# Side-chain swaps in a minibinder against a Bet v I/Major latex protein domain

Target, a Bet v I/Major latex protein domain-containing protein from Acereae (possibly one domain of it): MKSMEGEVVLNIPAEKAWKMYRDNKIISKINPEMLAQATYLEGDGSPGSLRLFKLGPAVQKYVKESTEKIEKVEAGRSVTYLVIEGDLKNMYDPYRVTFSFIPMEGKEKEMCIAQWKAEFQPRTPATPPPDKARDAALGFLKSFDKFQLSY

Starting minibinder, 73 residues: GAFERILAKLEAATPEEAYFILMTEHQAYVEAFRRRYNRRHRHLEPGELKRRRDAEINKKAERLAAIYRRKQQ

Folding the sequences together gives this model.
Amino acid sequence: MKSMEGEVVLNIPAEKAWKMYRDNKIISKINPEMLAQATYLEGDGSPGSLRLFKLGPAVQKYVKESTEKIEKVEAGRSVTYLVIEGDLKNMYDPYRVTFSFIPMEGKEKEMCIAQWKAEFQPRTPATPPPDKARDAALGFLKSFDKFQLSY
Amino acid sequence: GAFERILAKLEAATPEEAYFILMTEHQAYVEAFRRRYNRRHRHLEPGELKRRRDAEINKKAERLAAIYRRKQQ
């Protein structure tokens, strides 16, 4: 089992970033060039729910869509999911991601750290590590700043 | 055959092109190889079939991995 991680600083409070990530209507409007649609195929976002992401044109050469089984939710803080269908499932088995939003100490009302951590097993020795998926995820998280500022 | 075409493309590729070849063409090759191998060796005990099949996949994948690593340096 291998792991990879990354983070970005956001100029929004952690609670707001969490809500933007968890709400299908909000997350699909933040940056449609990267993430075009989010829906629940099953459930409402609690553990056991199935969430479908359809990616936008900017990232479709890497991943077109992903179906995620939510395994764990720490309300206001983190969500862990297992990819069960889509392009990443074809390359890794398992592929598990945890997104976390951590208040910035001393600036909790203004900023947070958004973290992406993946645990994965490549399907073959030639399967590249998921650094392109990481970079896309972090770039999308950073889009949260631009979306908020444009309102 | 199909594998040798992928290997030749990978040899000629830029680092970014190499990533896409492994993500798309090599993946499709592996899926097709699994289907053909399963059909041809369906007489084997399932655990043994999987072990032999995956060993062949991994042997070929190591050749591609070596090329890919050189291109990323």
């Amino acid at each position: 089992m291998k792991s990879m991680e990354g983070e970005v600083v956001l100029n929004i409070p952690a609670e707001k970033a969490w809500k933007m990530y968890r709400d299908n209507k909000i997350i699909s409007k933040i940056n449609p060039e990267m993430l075009a649609q989010a829906t629940y195929l099953e459930g409402d976002g609690s553990p056991g729910s199935l969430r479908l992401f359809k990616l936008g044109p900017a990232v479709q050469k890497y991943v077109k869509e992903s179906t995620e089984k939510i395994e764990k939710v720490e309300a206001g803080r983190s969500v862990t999911y297992l990819v069960i269908e889509g392009d990443l499932k074809n390359m890794y088995d398992p592929y598990r991601v945890t997104f976390s939003f951590i208040p910035m100490e001393g600036k909790e009302k203004e900023m947070c750290i958004a973290q992406w951590k993946a645990e994965f097993q490549p399907r073959t020795p030639a399967t590249p590590p998921p650094d392109k998926a990481r970079d896309a995820a972090l770039g999308f998280l950073k889009s949260f700043d631009k979306f908020q500022l444009s309102y | 055959g199909a594998f040798e075409r992928i290997l030749a493309k990978l040899e000629a590729a830029t680092p970014e092109e190499a990533y896409f070849i492994l993500m798309t063409e090599h993946q499709a090759y592996v899926e097709a190889f699994r289907r053909r191998y399963n059909r041809r060796h369906r007489h084997l005990e399932p655990g043994e079939l999987k072990r032999r099949r995956d060993a062949e996949i991994n042997k070929k994948a190591e050749r591609l991995a070596a090329i890919y690593r050189r291109k990323q340096q």

The site on the target comprised the helical residues K61, Y62, N90, M91, D131 and K132 and a proline-rich loop running from R123 to P129. Binder helix 2 lay across both parts, while helix 3 met the loop. All structures, and all verdicts on whether binding rose, fell or held, were computed rather than measured.

Each mutant carried one swap in the template, the best design at that point, and replaced it only by ranking higher. Residues below belong to the binder unless assigned to the target.

## The helical patch and the loop

The first mutant carried F20->Y in helix 2, where the phenylalanine had rested against target K61 and Y62. Predicted engagement of the target intensified, and this mutant became the template. Y20 kept those contacts and hydrogen-bonded to target Y62. M23 also reached target P128 and E31 reached target N90, while E16 lost its salt bridge to target K61. Either the hydroxyl or these shifts may have helped in this background.

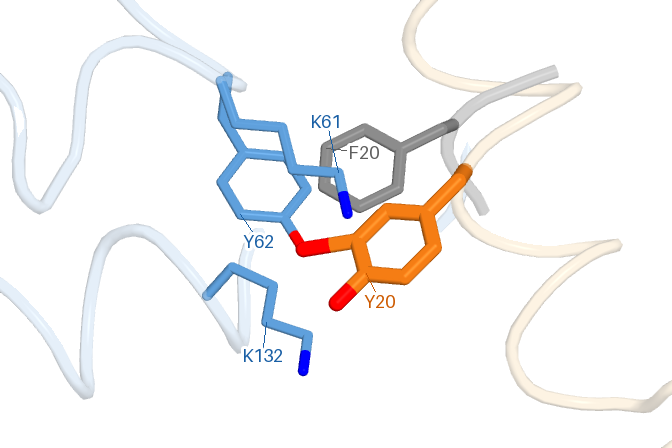
F20->Y beside target K61, Y62 and K132, with the old side chain gray, the new one orange and target residues blue. Each close-up shows one of several predicted models, with close polar atoms joined by dashes; the text counts only contacts that most of the models share.

A65->I enlarged a helix 3 residue that sat against target A126. The resulting binder was predicted to grip the target far less firmly than the template. It could not be placed on the target with confidence, perhaps because a branched side chain did not fit between helix and loop.

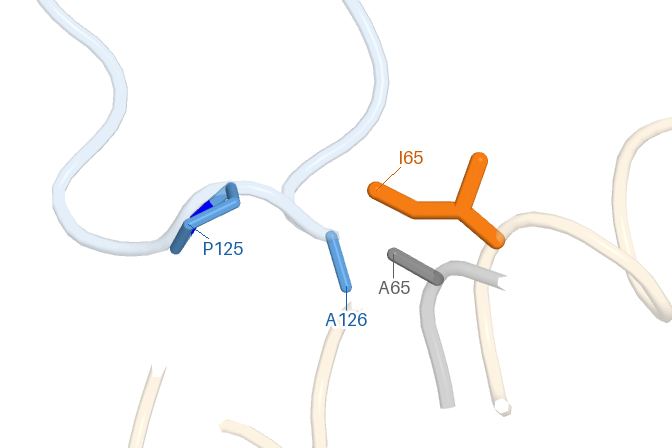
A65->I with target P125 and A126.

R34->Y removed a helix 2 positive charge lying near the similarly charged target R123. Predicted affinity was reduced. Y34 found no lasting contact, H26 exchanged packing for a hydrogen bond at target T124, and Y19 bonded to the backbone of target K132. Any relief of repulsion was apparently outweighed, possibly by looser packing on the loop.

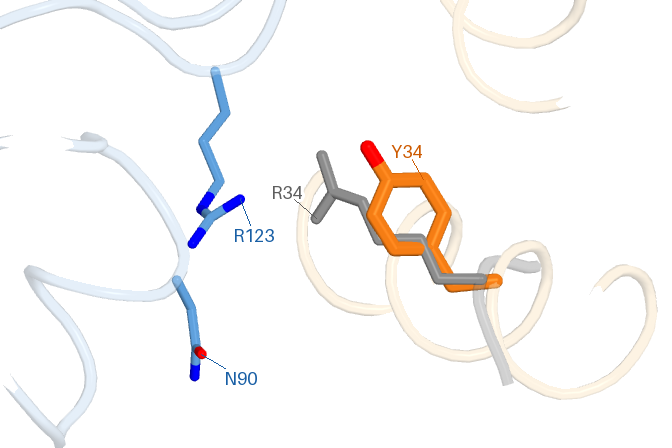
R34->Y with target N90 and R123.

Y19->W enlarged a helix 2 ring lodged among target Y62, P128 and K132. In the model, the swap disfavored binding. W19 kept those neighbors and hydrogen-bonded to target D131 and the backbone of target P129, while M23 met target Y92 and T24 met target Y62. The added contacts did not explain the loss, though the bulky indole may have fitted poorly.

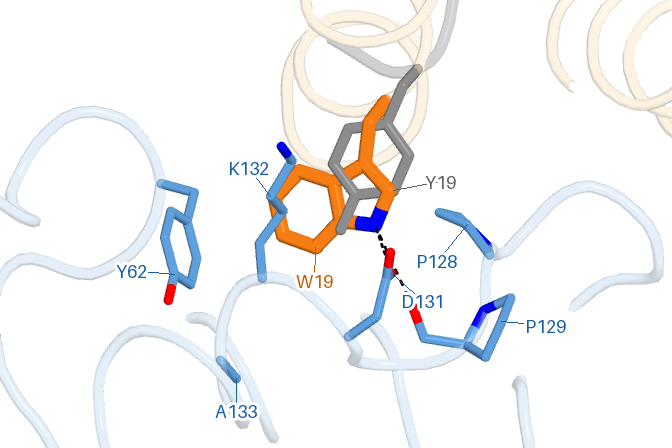
Y19->W among target Y62, P128, P129, D131 and K132.

E16->S removed a helix 2 carboxylate that, in the template, formed a salt bridge with target K132. Computed engagement persisted essentially unchanged. Serine made no stable contact, suggesting that the ion pair had contributed little.

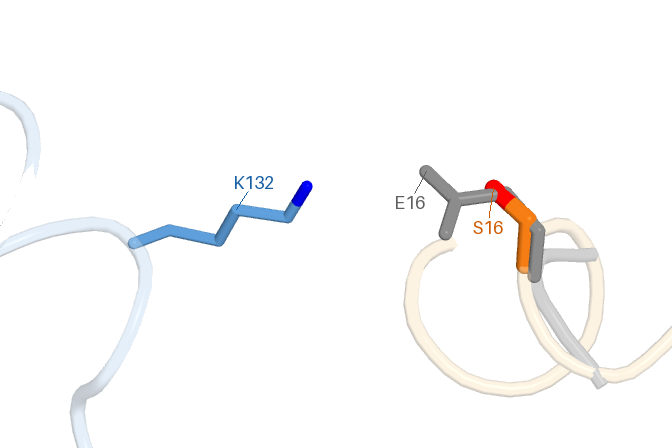
E16->S with target K132.

V30->I lengthened a helix 2 side chain resting on target T124. This mutant was expected to hold the target less firmly than the template. I30 only grazed that threonine and H26 lost its packing there, although Y19 gained a hydrogen bond to the backbone of target P129. The extra carbon probably disturbed a close fit.

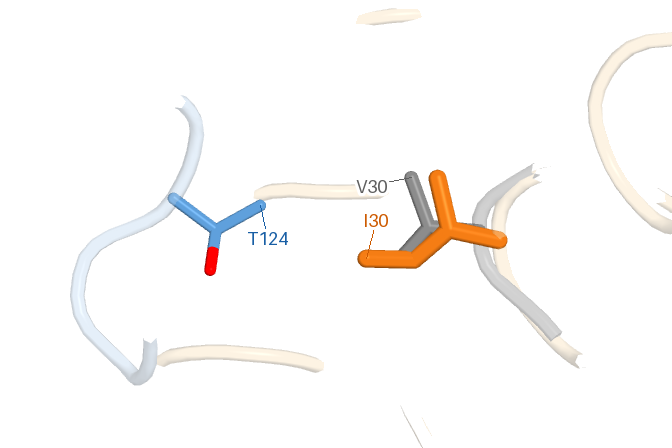
V30->I with target T124.

## Around target N90 and R123, and along helix 3

E31->L replaced a helix 2 glutamate that both touched and hydrogen-bonded to target N90. Predicted affinity improved, and the swap was carried forward. Leucine retained the packing without the bond, so an aliphatic group may have been cheaper to shield from water here than a carboxylate.

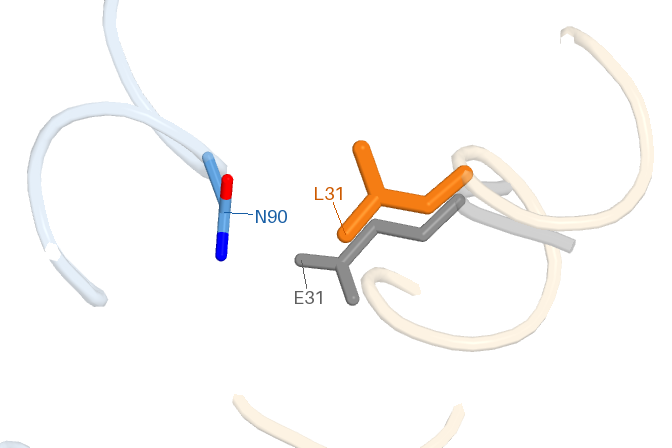
E31->L with target N90.

A55->E added a charge at a helix 3 position with no persistent target contact. Its modelled influence on binding was neutral. Glutamate found no partner either, consistent with a position outside the interface.

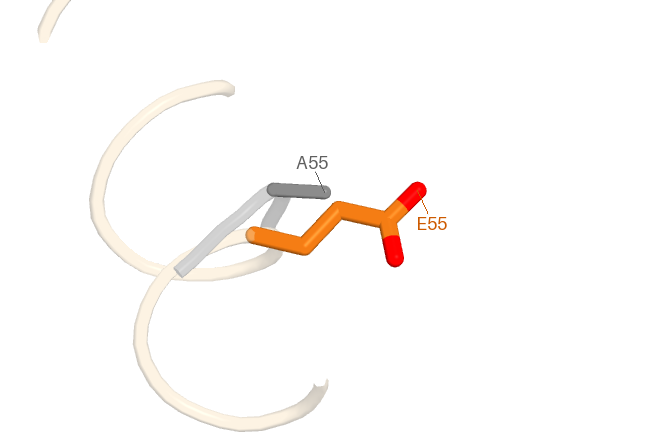
A55->E, with no target residue near enough to be drawn.

R34->K exchanged the arginine near target R123 for another cation. Predicted engagement stayed about the same. The like charges remained close, and lysine apparently served as well as arginine, both being long, flexible and polar.

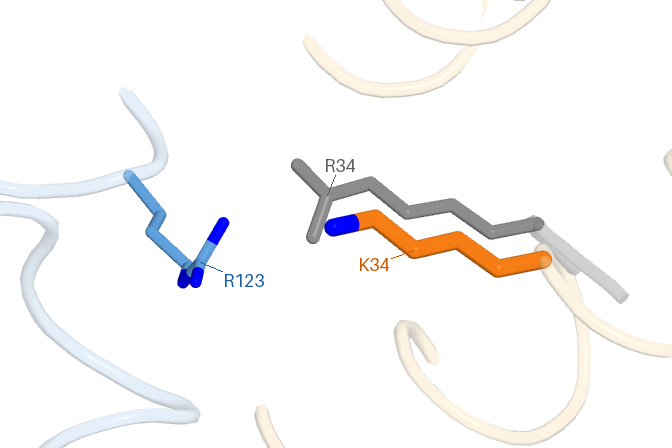
R34->K with target R123.

A65->V placed a small branched residue where the template's alanine touched target P125 and A126. The computed grip on the target was far weaker. Valine touched the same residues, so the contacts alone gave no explanation. Together with the isoleucine mutant, the result suggested tight space, or a cost of β-branching within the helix.

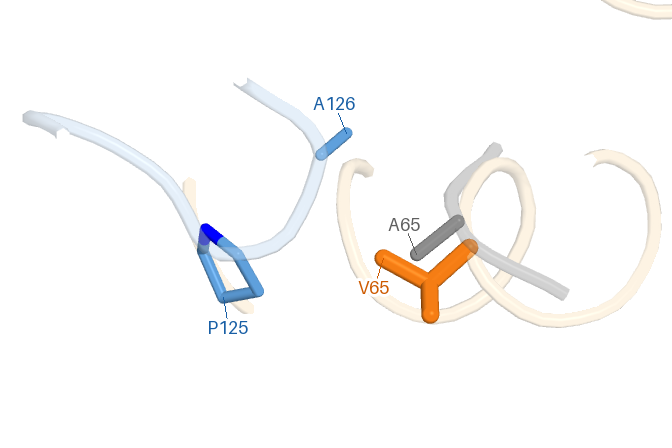
A65->V with target P125 and A126.

L64->V shortened the adjacent leucine, which only brushed target A126. Predicted affinity was sharply reduced, and no reliable binding arrangement emerged. With so little direct contact to lose, leucine more likely supported the binder's own fold, which valine, a poorer helix former, may have unsettled.

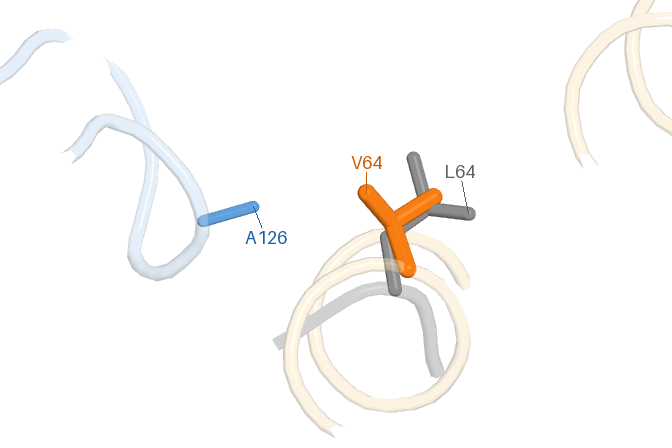
L64->V with target A126.

Y68->F removed the hydroxyl from a helix 3 ring lying against target P128. The swap was neutral for predicted binding. F68 kept the contact, implying that the ring was sufficient to cover the proline.

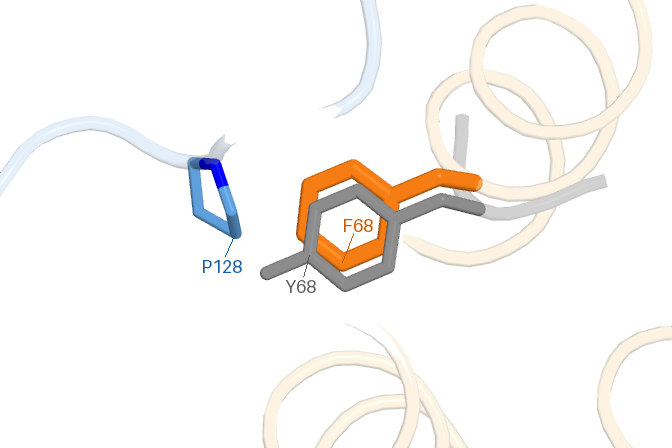
Y68->F with target P128.

## The binding face of helix 2

L31->V shortened the side chain touching target N90. Modelled engagement was essentially unchanged, and the template kept leucine. Valine still reached that asparagine, suggesting that either modest aliphatic group sufficed.

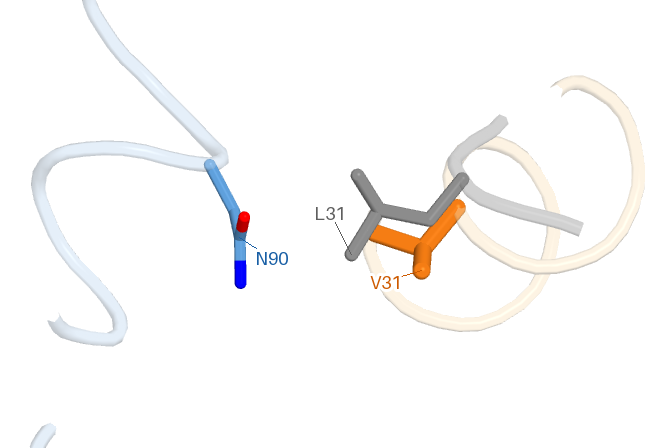
L31->V with target N90.

Y20->I removed the ring that lay against target K61 and Y62. The mutant was predicted to grip about as firmly as the template. Isoleucine touched only target Y62, so nonpolar contact with that tyrosine appeared to be enough.

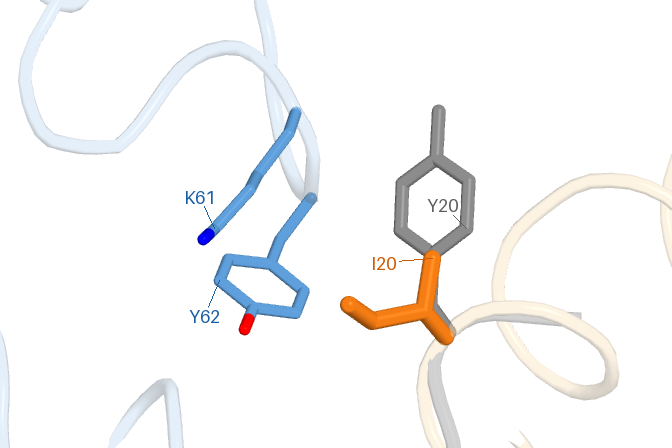
Y20->I with target K61 and Y62.

Y19->Q replaced a ring that now contacted target P128 and K132 and hydrogen-bonded to the latter's backbone. Computed affinity improved, and Q19 entered the template. Glutamine kept the packing and bonded to target D131 instead. Because tryptophan had also bonded to that aspartate, the benefit probably lay in doing so with a slimmer, more flexible side chain.

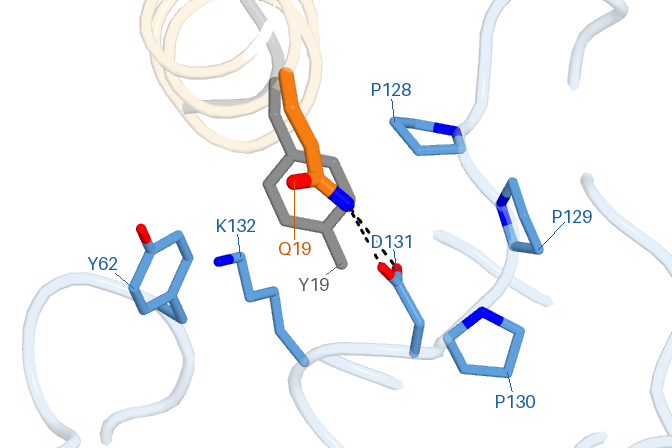
Y19->Q among target Y62, P128, P129, D131 and K132.

Y20->F restored the starting residue where tyrosine leaned on target K61 and Y62. The swap had a neutral influence on predicted binding, and Y20 was retained. Phenylalanine made the same contacts. The earlier hydrogen bond to target Y62 was absent from this template, which may explain why the hydroxyl no longer mattered.

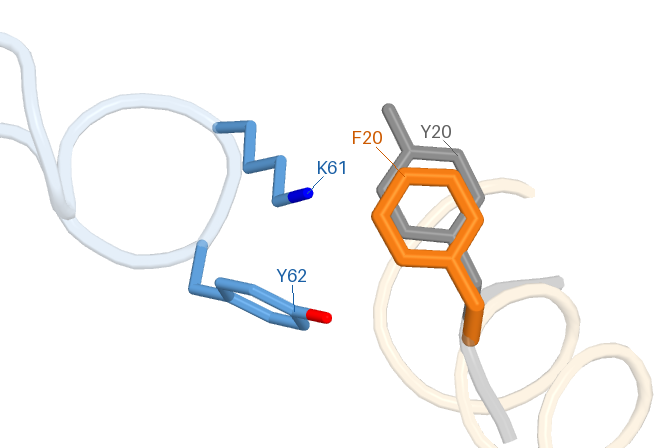
Y20->F with target K61 and Y62.

Q27->I replaced an amide that lay against target N90 and M91 and hydrogen-bonded to the former's backbone. Predicted engagement strengthened, and the mutant became the template. Isoleucine kept both neighbors without the bond, while A65 lost contact with target P125. A hydrophobic side chain plausibly suited the methionine better, echoing the gain at position 31.

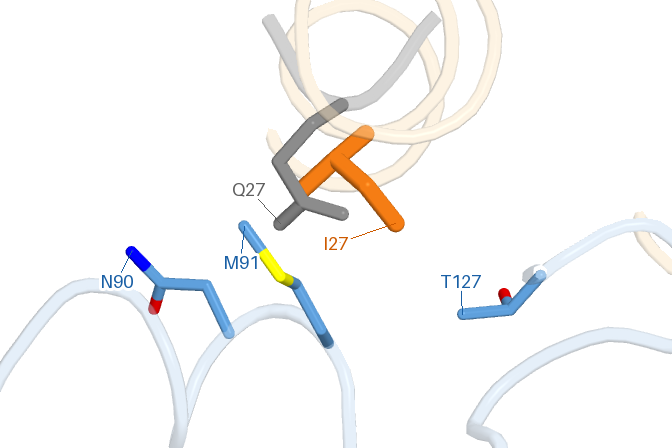
Q27->I with target N90, M91 and T127.

L31->Y introduced an aromatic ring where leucine met target N90. This binder was expected to hold the target far less firmly. Tyrosine preserved the contact and added a hydrogen bond to target R123, leaving the loss unexplained by contacts. The ring may have been too large for a position that accepted leucine and valine.

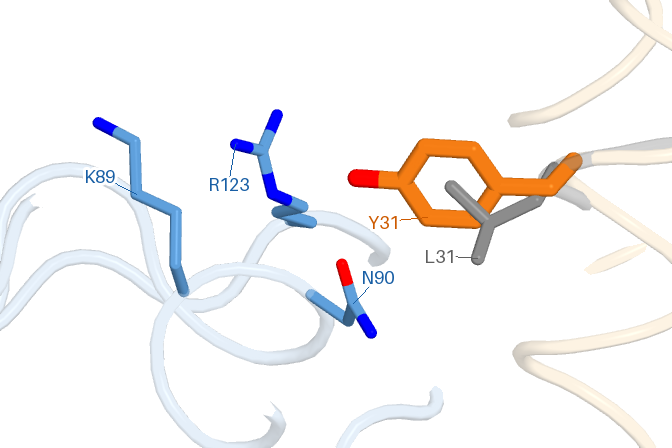
L31->Y with target K89, N90 and R123.

H26->F replaced the imidazole resting on target T124. Modelled affinity was reduced. Phenylalanine touched target A126 as well as T124, but its larger, nonpolar ring may have matched the threonine hydroxyl and the loop backbone less well.

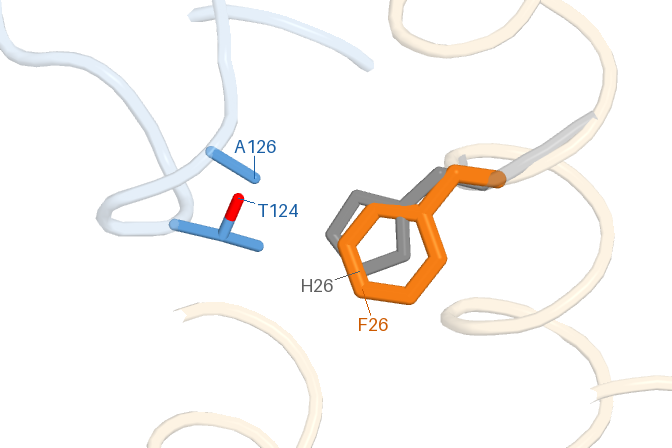
H26->F with target T124 and A126.

## The interface as a whole

The best design of the series combined Y19->Q + F20->Y + Q27->I + E31->L. It ranked far above the start in predicted binding, and its interface was modelled with confidence.

Final sequence: GAFERILAKLEAATPEEAQYILMTEHIAYVLAFRRRYNRRHRHLEPGELKRRRDAEINKKAERLAAIYRRKQQ

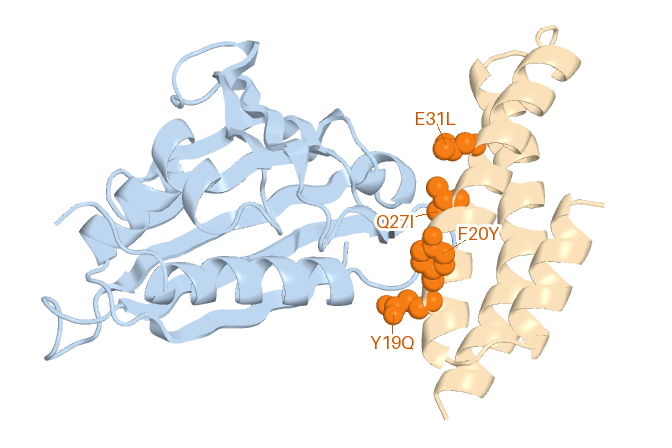
The final complex, with the target pale blue, the binder pale orange and side chains that differ from the start as orange spheres.

The predictions favored a helix 2 with aliphatic side chains facing target N90 and M91: isoleucine at 27, and leucine or valine at 31. Position 19 did best with glutamine reaching target D131, and position 20 accepted tyrosine, phenylalanine or isoleucine against target Y62 in the later templates. Along the target loop, the preferred residues were histidine at 26, valine at 30 and alanine at 65, with leucine beside it at 64 and either tested ring at 68. L22, M23, N58, A61 and E62 also lined the interface but were not varied, whereas the swaps at 16 and 55 mattered little.

The predictions argued most strongly against β-branched residues at 64 or 65 and tyrosine at 31. They also disfavored extra bulk at 19, 26 or 30, and tyrosine in place of arginine or lysine at 34. Overall, they favored side chains sized to the available space over larger ones offering additional contacts or hydrogen bonds.